The starting design was a 68-residue minibinder that laid two helices against a helical surface of the flagellar secretion chaperone FliS from Desulfovibrionales. All structures and effects on binding described here were computed, and are presumably reasonable estimates rather than measurements.

Target sequence: MYSNAARAYFSTKVNTTSQEELVVMLFEAAIKFLEQAKIKIEEKDYQEKGNAISKTLDIIAELDSSLNTERGGEVAQNLHALYQFCQSRLLMANLKMDVQIIDEVIGMLKEVGSAFAEVIQSQKLK

Starting binder sequence: SDDDVDNEIAVKQLEEIIEMLQHIIKTGTPAEAKAAKRLLKYILRLAYKLTSDPELKKKFRDEYNAVD

The two are predicted to dock like this:
């Protein structure tokens, strides 16, 4: 079952979208929430910063669960340690109000999302 | 100092991911190896940035430069 944050963000699309497309959309949503968290830190809106980070943590947990059961290739299936790293760093970023740590996780999610999309593309061209 | 401890904990987690990606480069499909190389270069750059240990910095730099 997908997290409440993912379901709220993609409610209509989840009903009509393939599982692979949903995973790509989850990466995009996580990155969007983290960009919002950085803005909320700058605005000193610490409650909304915490909410945005919490939504991202829910999405990362969903990614971790769904990639173990789907056709993401060996790279996607072995990303558990990377997702745990991201979650640990985001808890630290939330505690320290550290936008540089948030940028680390954004970069990581962009690279993982691109890697997942590339593997999916190669499977379609097979 | 506390930041250094937190960063070295993160570096230790990244070392485990580096080993996983190096394995995938050797054993995966061509597409998986290509994706793992991209991730590996990013992870090595991040680990290099985070560590303050000169021996680890040299190790991560050398490994980064060795990724083709």
């Amino acid at each position: 079952m997908y997290s409440n944050a993912a379901r709220a963000y993609f409610s209509t699309k989840v009903n009509t979208t393939s599982q692979e497309e949903l995973v790509v959309m989850l990466f995009e949503a996580a990155i969007k929430f983290l960009e919002q968290a950085k803005i909320k830190i700058e605005e000193k809106d610490y409650q909304e910063k915490g909410n945005a980070i919490s939504k991202t943590l829910d999405i990362i947990a969903e990614l971790d669960s769904s990639l173990n059961t789907e056709r993401g290739g060996e790279v996607a299936q072995n990303l558990h340690a990377l997702y745990q790293f991201c979650q640990s760093r985001l808890l630290m970023a939330n505690l320290k109000m550290d936008v540089q740590i948030i940028d680390e996780v954004i970069g990581m999610l962009k690279e993982v999302g691109s890697a997942f999309a590339e593997v999916i593309q190669s499977q379609k061209l097979k | 100092s506390d930041d250094d401890v937190d960063n070295e904990i993160a570096v230790k987690q990244l070392e485990e991911i580096i080993e996983m990606l190096q394995h995938i480069i050797k054993t995966g499909t061509p597409a998986e190896a290509k994706a793992a190389k991209r991730l590996l270069k990013y992870i090595l750059r991040l680990a290099y940035k985070l560590t303050s240990d000169p021996e680890l910095k040299k190790k991560f730099r050398d490994e980064y430069n060795a990724v083709d």

Along binder helix 1, D3 and D6 formed salt bridges with target K96, A10 lay against target R89, and Q13 and L14 met target F85. Binder I17, M20 and I24 continued across target A81, L82, N78, E74 and V75. On helix 2, binder R38 paired with target E111 and E118, Y42 hydrogen-bonded to the backbone of target E104 and M108, and A35, L39, I43 and L46 supplied nonpolar contacts. Each variant was compared with its parent, the best design at that point.

With E32->D, the binder was predicted to bind the target about equally well. The glutamate on helix 2 had rested against target V75, which the shorter aspartate only grazed. The charge was conserved and the fuller contact apparently mattered little. The parent was kept.

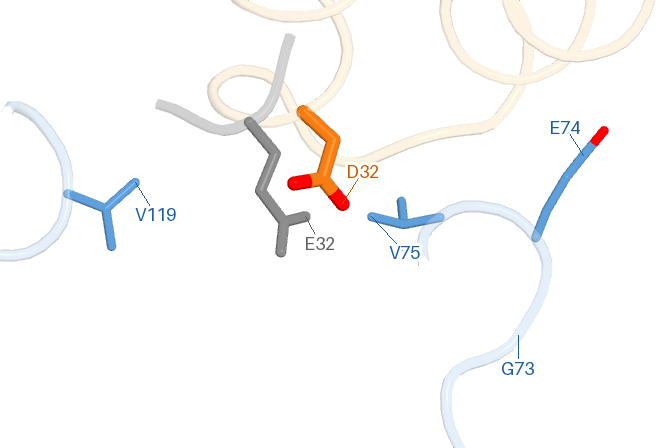
Binder E32->D, with the old side chain in gray, the new one in orange, and target G73, E74, V75 and V119 in blue. These views use one predicted model apiece and draw its polar contacts as dashes; the text counts only contacts that most of the models share.

L14->V, in helix 1, strongly disfavored predicted binding. Leucine had contacted the ring of target F85, whereas the valine variant could not be placed reliably on the target. Valine is shorter and less suited to a helix, and either property may have contributed.

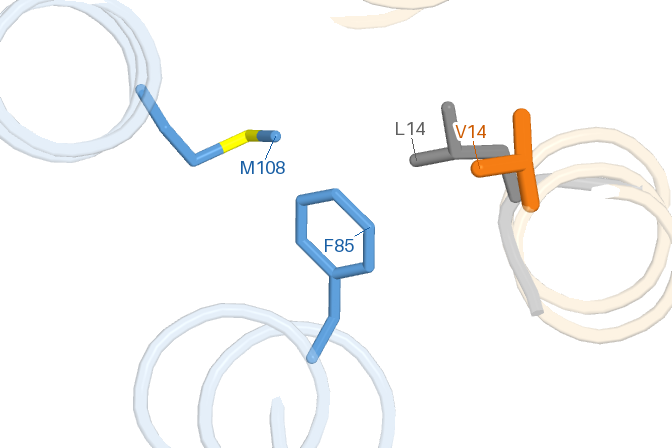
Binder L14->V, overlaid on the parent's pose, with target F85 and M108.

In the N7->W variant, modelled binding was greatly diminished. The helix 1 asparagine had only brushed target R89, and with tryptophan no dependable binding mode emerged. So slight a contact hardly explained the loss, though the bulky indole may have lacked room.

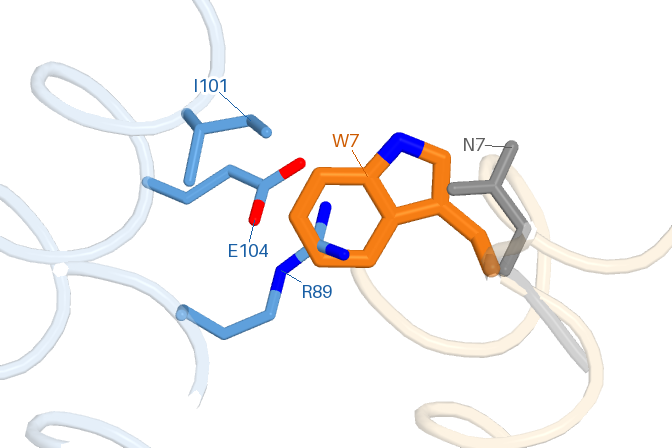
Binder N7->W, overlaid on the parent's pose, with target R89, I101 and E104.

What L14->Y did was sharply reduce predicted binding. In place of the leucine contact with target F85, there was no well-defined complex. Aromatic rings can stack, but a large, rigid side chain with a polar tip probably fitted this space poorly.

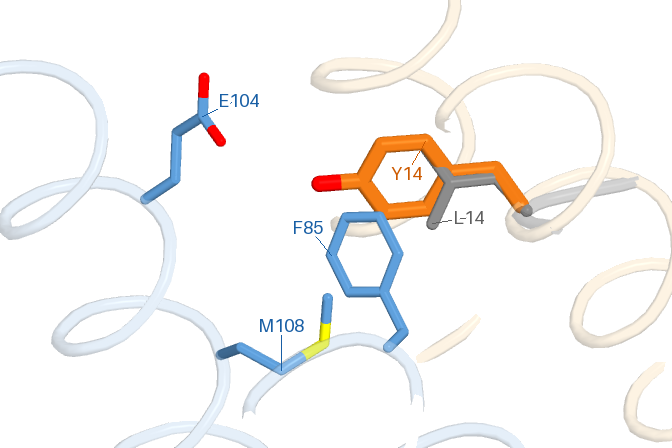
Binder L14->Y, overlaid on the parent's pose, with target F85, E104 and M108.

The binder with L39->I was expected to bind far more avidly than the parent. Leucine at this helix 2 position had touched target E111 and V112; isoleucine kept both and also reached target L82 and A115. Moving the branch closer to the backbone seemingly matched this largely nonpolar patch better without adding bulk. The variant became the parent.

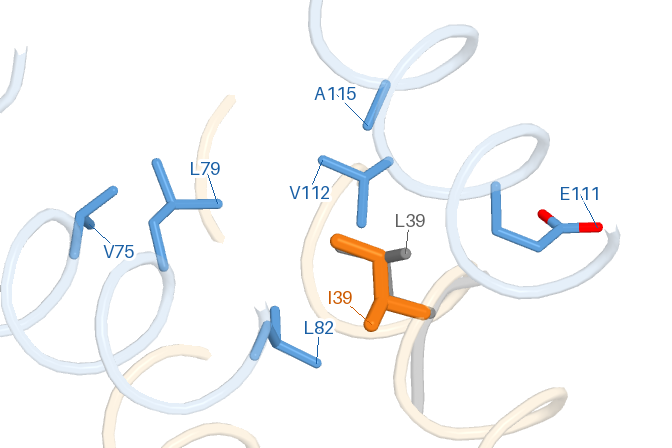
Binder L39->I with target V75, L79, L82, E111, V112 and A115.

When L21->K was introduced, the binder was predicted to bind much worse. The helix 1 leucine had leaned on target N78, while the lysine variant had no trustworthy placement. A long, charged side chain may have been costly to accommodate near nonpolar target L82.

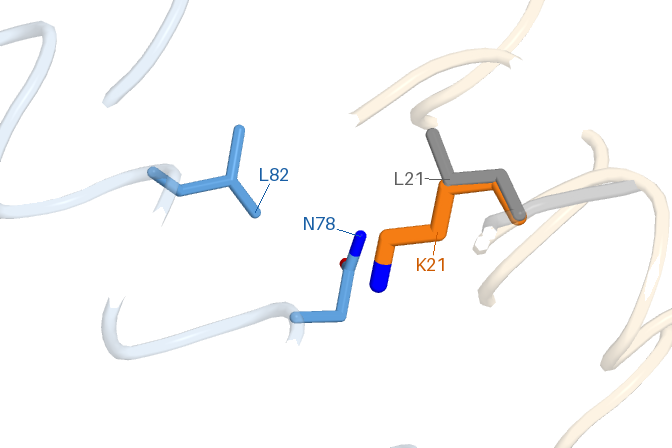
Binder L21->K, overlaid on the parent's pose, with target N78 and L82.

D3->W, near the start of helix 1, disfavored modelled binding. The aspartate's salt bridge with target K96 gave way to a tryptophan contact with target I101. The new hydrophobic contact apparently did not repay the loss of the charge pair.

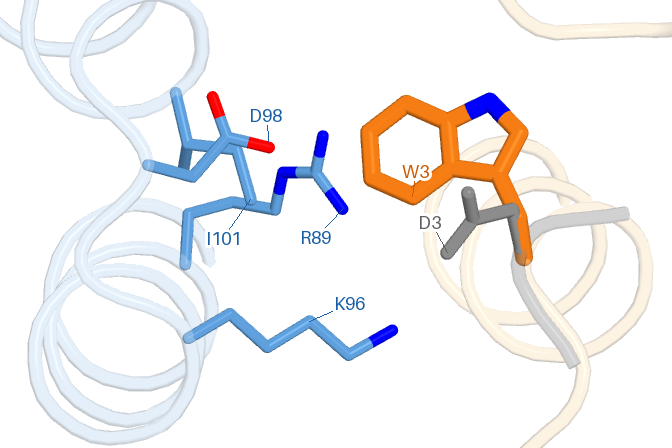
Binder D3->W with target R89, K96, D98 and I101.

L14->Y was tried again, now alongside I39, and predicted binding was greatly diminished. Leucine had still met target F85 in this parent, and tyrosine again left the binder's position uncertain. The improvement on helix 2 evidently did not compensate.

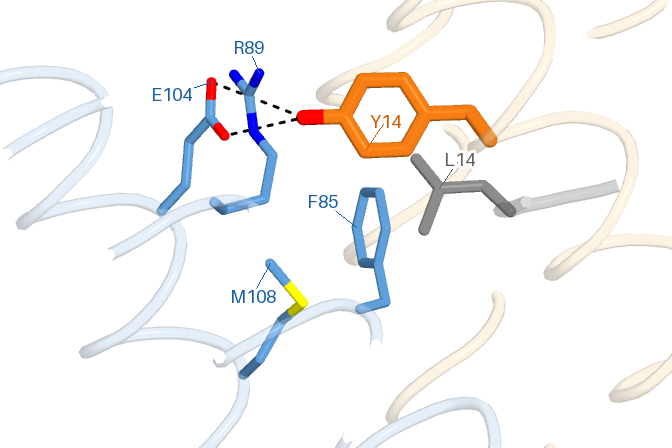
Binder L14->Y with target F85, R89, E104 and M108.

The effect of Q13->L was a large drop in computed binding. Both side chains lay against target F85 from helix 1, but binder A10 lost a contact it had made with the same ring in the parent. A small shift of the helix may have been responsible, although the contacts did not fully explain so large an effect.

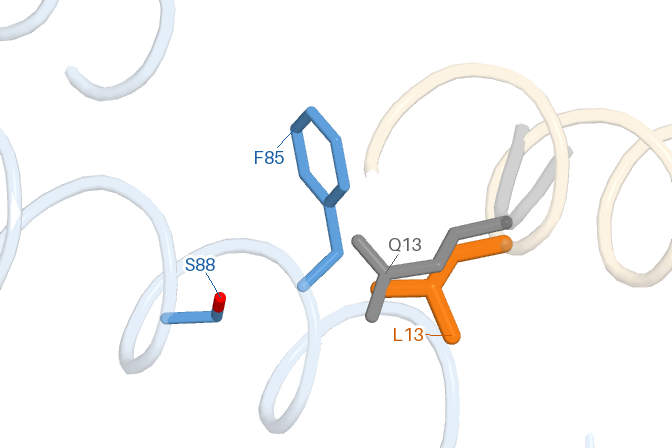
Binder Q13->L with target F85 and S88.

The binder carrying E16->P was expected to bind more avidly than the parent. Neither residue made a persistent target contact, but binder I17 gained a backbone hydrogen bond to target N78, while binder I39 lost touch with target L82. Proline usually disrupts or bends a helix, and here it may have adjusted helix 1 favorably. The mutation was carried forward with I39.

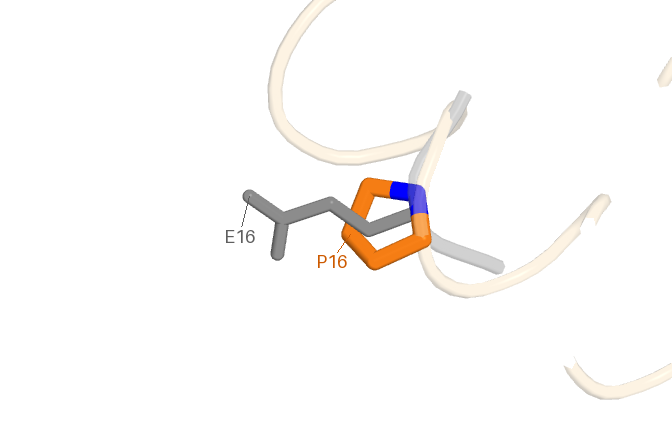
Binder E16->P, with no target residue near enough to be drawn.

With L46->A, the binder was predicted to bind far worse. Leucine on helix 2 had spanned target F85 and E104, and the alanine variant found no convincing seat on the target. A lone methyl group probably left too much of this space unfilled.

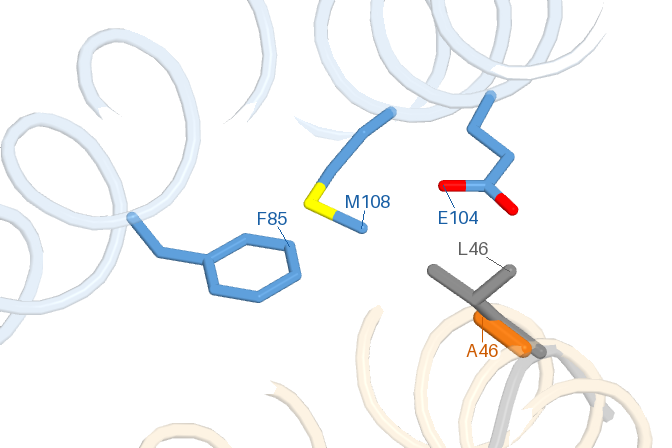
Binder L46->A with target F85, E104 and M108.

L14->M, within the binding face, strongly disfavored predicted binding. Methionine contacted target F85 as leucine had, so the contacts alone offered no explanation. Taken with the valine and tyrosine results, this suggested that the site depended on leucine's particular shape as well as its hydrophobicity.

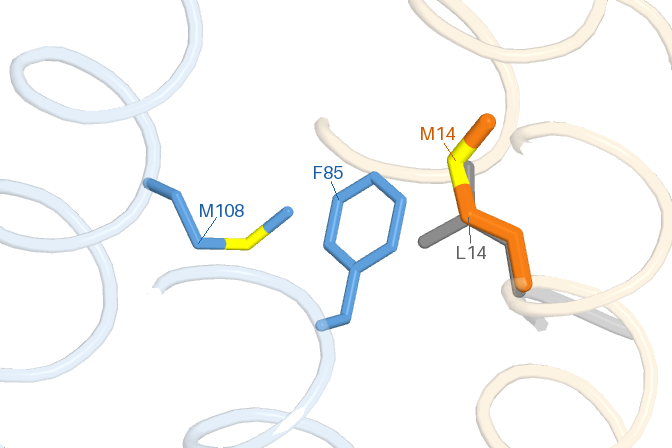
Binder L14->M with target F85 and M108.

In the L50->D variant, modelled binding was much diminished. The helix 2 leucine had only skimmed target R89 and E104, whereas aspartate put a negative charge close to that glutamate. The contact of binder A10 with target F85 and the hydrogen bond of binder I17 to target N78 both disappeared, consistent with repulsion unsettling the wider interface.

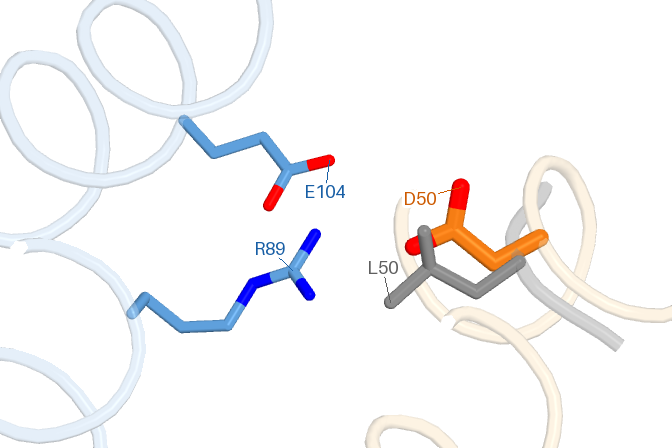
Binder L50->D with target R89 and E104.

What L21->N did was boost predicted binding. Where leucine had simply rested on target N78, asparagine formed a hydrogen bond with it. Binder I39 regained target L82, although the backbone hydrogen bond between binder I17 and target N78 was lost. A short, neutral amide appeared to suit the target's own amide in a way that lysine had not. This variant, which retained P16 and I39, became the parent.

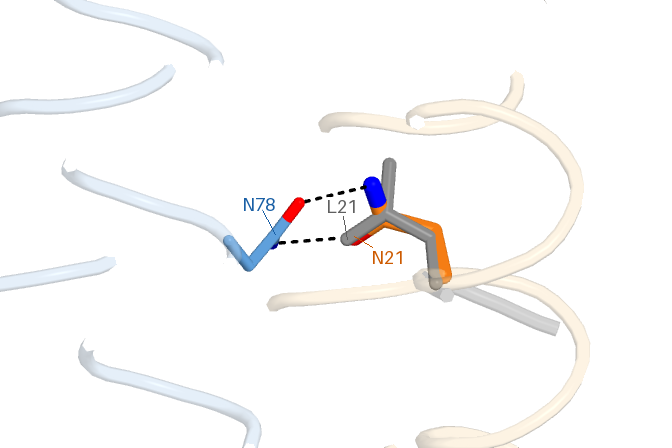
Binder L21->N with target N78.

The binder with A10->R was expected to bind far less avidly than the parent. Arginine kept alanine's contacts with target F85 and R89 and added a hydrogen bond to target S88. However, it also brought a positive charge beside target R89, and binder D6 lost its contact with target M92. Repulsion and crowding plausibly outweighed the new bond.

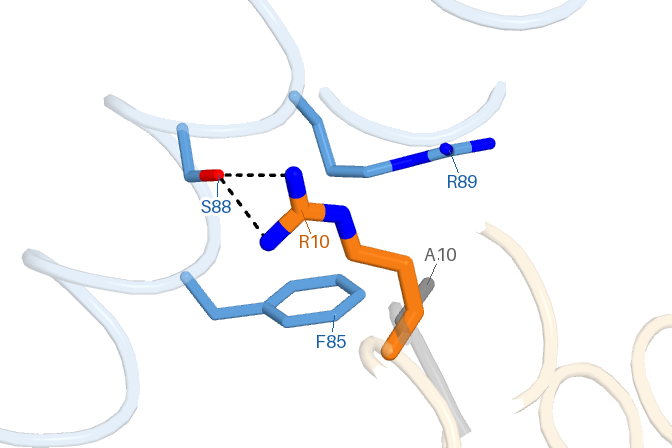
Binder A10->R with target F85, S88 and R89.

When L46->V was introduced, the binder was predicted to bind about as well as before. Valine stayed against target E104 but no longer reached target F85. Given the alanine result, some nonpolar bulk seemed necessary here, while direct contact with the ring did not. The parent retained leucine.

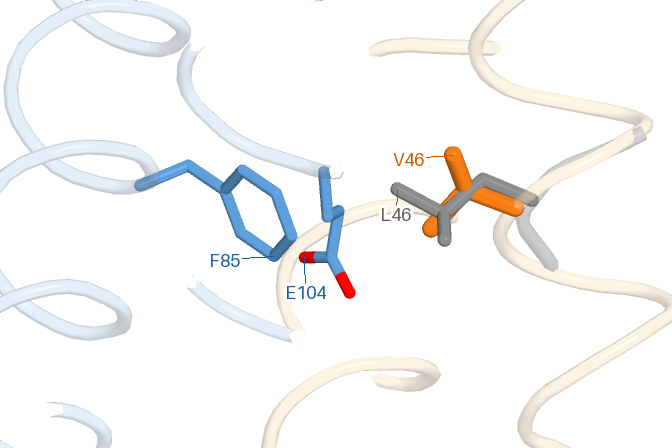
Binder L46->V with target F85 and E104.

A10->D, on the binding face of helix 1, strongly disfavored computed binding. Aspartate formed a salt bridge with target R89 but gave up alanine's close fit against target F85 and R89, and binder D6 again parted from target M92. Since both charges fared poorly, the small size of alanine was probably what mattered.

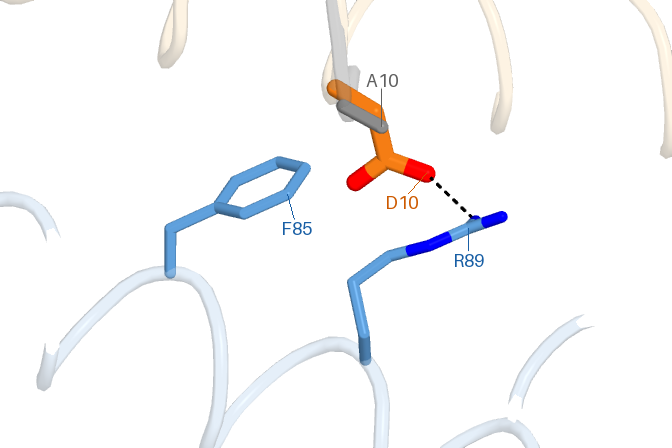
Binder A10->D with target F85 and R89.

In the D6->N variant, predicted binding was essentially preserved. Asparagine kept this helix 1 position against target M92 but lacked the salt bridge to target K96. That charge pair seemed dispensable, perhaps because binder D3 engaged the same lysine. The mutation was not carried forward.

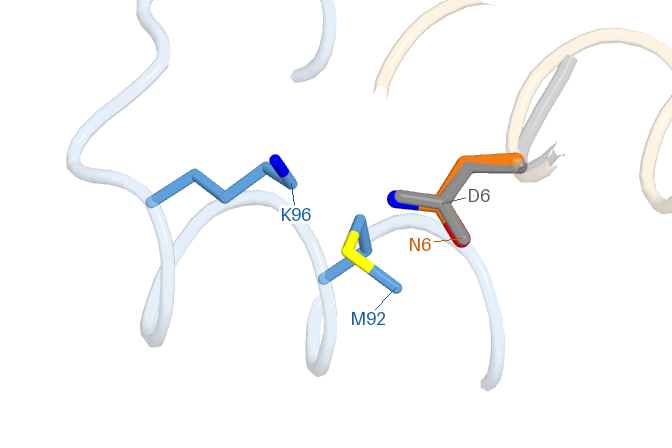
Binder D6->N with target M92 and K96.

What N7->Q did was leave modelled binding about where it was. Asparagine's glancing contact with target R89 was lost, and glutamine made no lasting contact of its own. The position apparently contributed little directly and tolerated a slightly longer amide, though not tryptophan. The parent was unchanged.

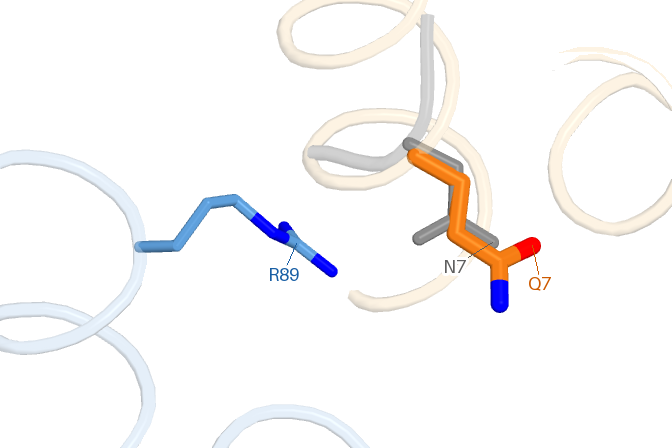
Binder N7->Q with target R89.

The best design overall carried E16->P/L21->N/L39->I. It was predicted to bind far better than the starting design, and its interface was modelled with confidence.

Final binder sequence: SDDDVDNEIAVKQLEPIIEMNQHIIKTGTPAEAKAAKRILKYILRLAYKLTSDPELKKKFRDEYNAVD

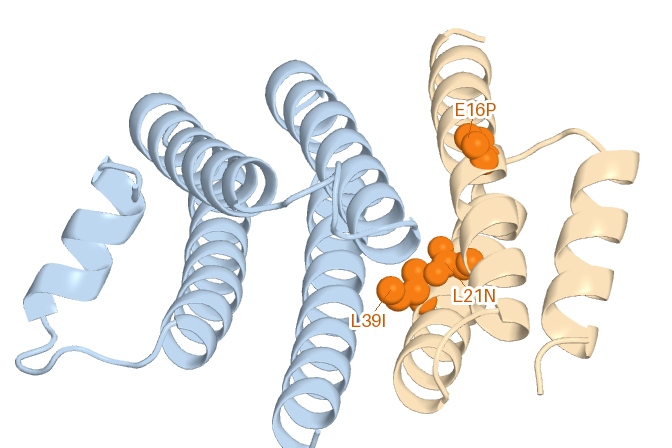
The whole final complex, with the target in pale blue, the binder in pale orange and the side chains that differ from the start as orange spheres.

Taken together, the predictions favored a binder that fitted closely around target F85 and the nonpolar surface at target L82, M108 and A115. On the binder, this meant a small alanine at 10, glutamine over leucine at 13, leucine at 14, isoleucine over leucine at 39, and leucine or valine at 46. The preferred polar partners were binder D3 for target K96 and binder N21 for target N78, while proline at 16 appeared to help indirectly. Binder R38 kept its salt bridges to target E111 and E118, Y42 its hydrogen bonds to the target backbone, and I17, I24 and I43 their packing, but these positions were not varied. Conservative mutations at binder positions 6, 7 and 32 made little predicted difference.

The predictions disfavored placing like charges beside target E104 or R89. On the binder, they also weighed against tryptophan at 3 or 7, either charge at 10, lysine at 21, alanine at 46 and every replacement tried at 14. An added hydrogen bond or salt bridge did not improve predicted binding when it came at the expense of the packing around binder A10.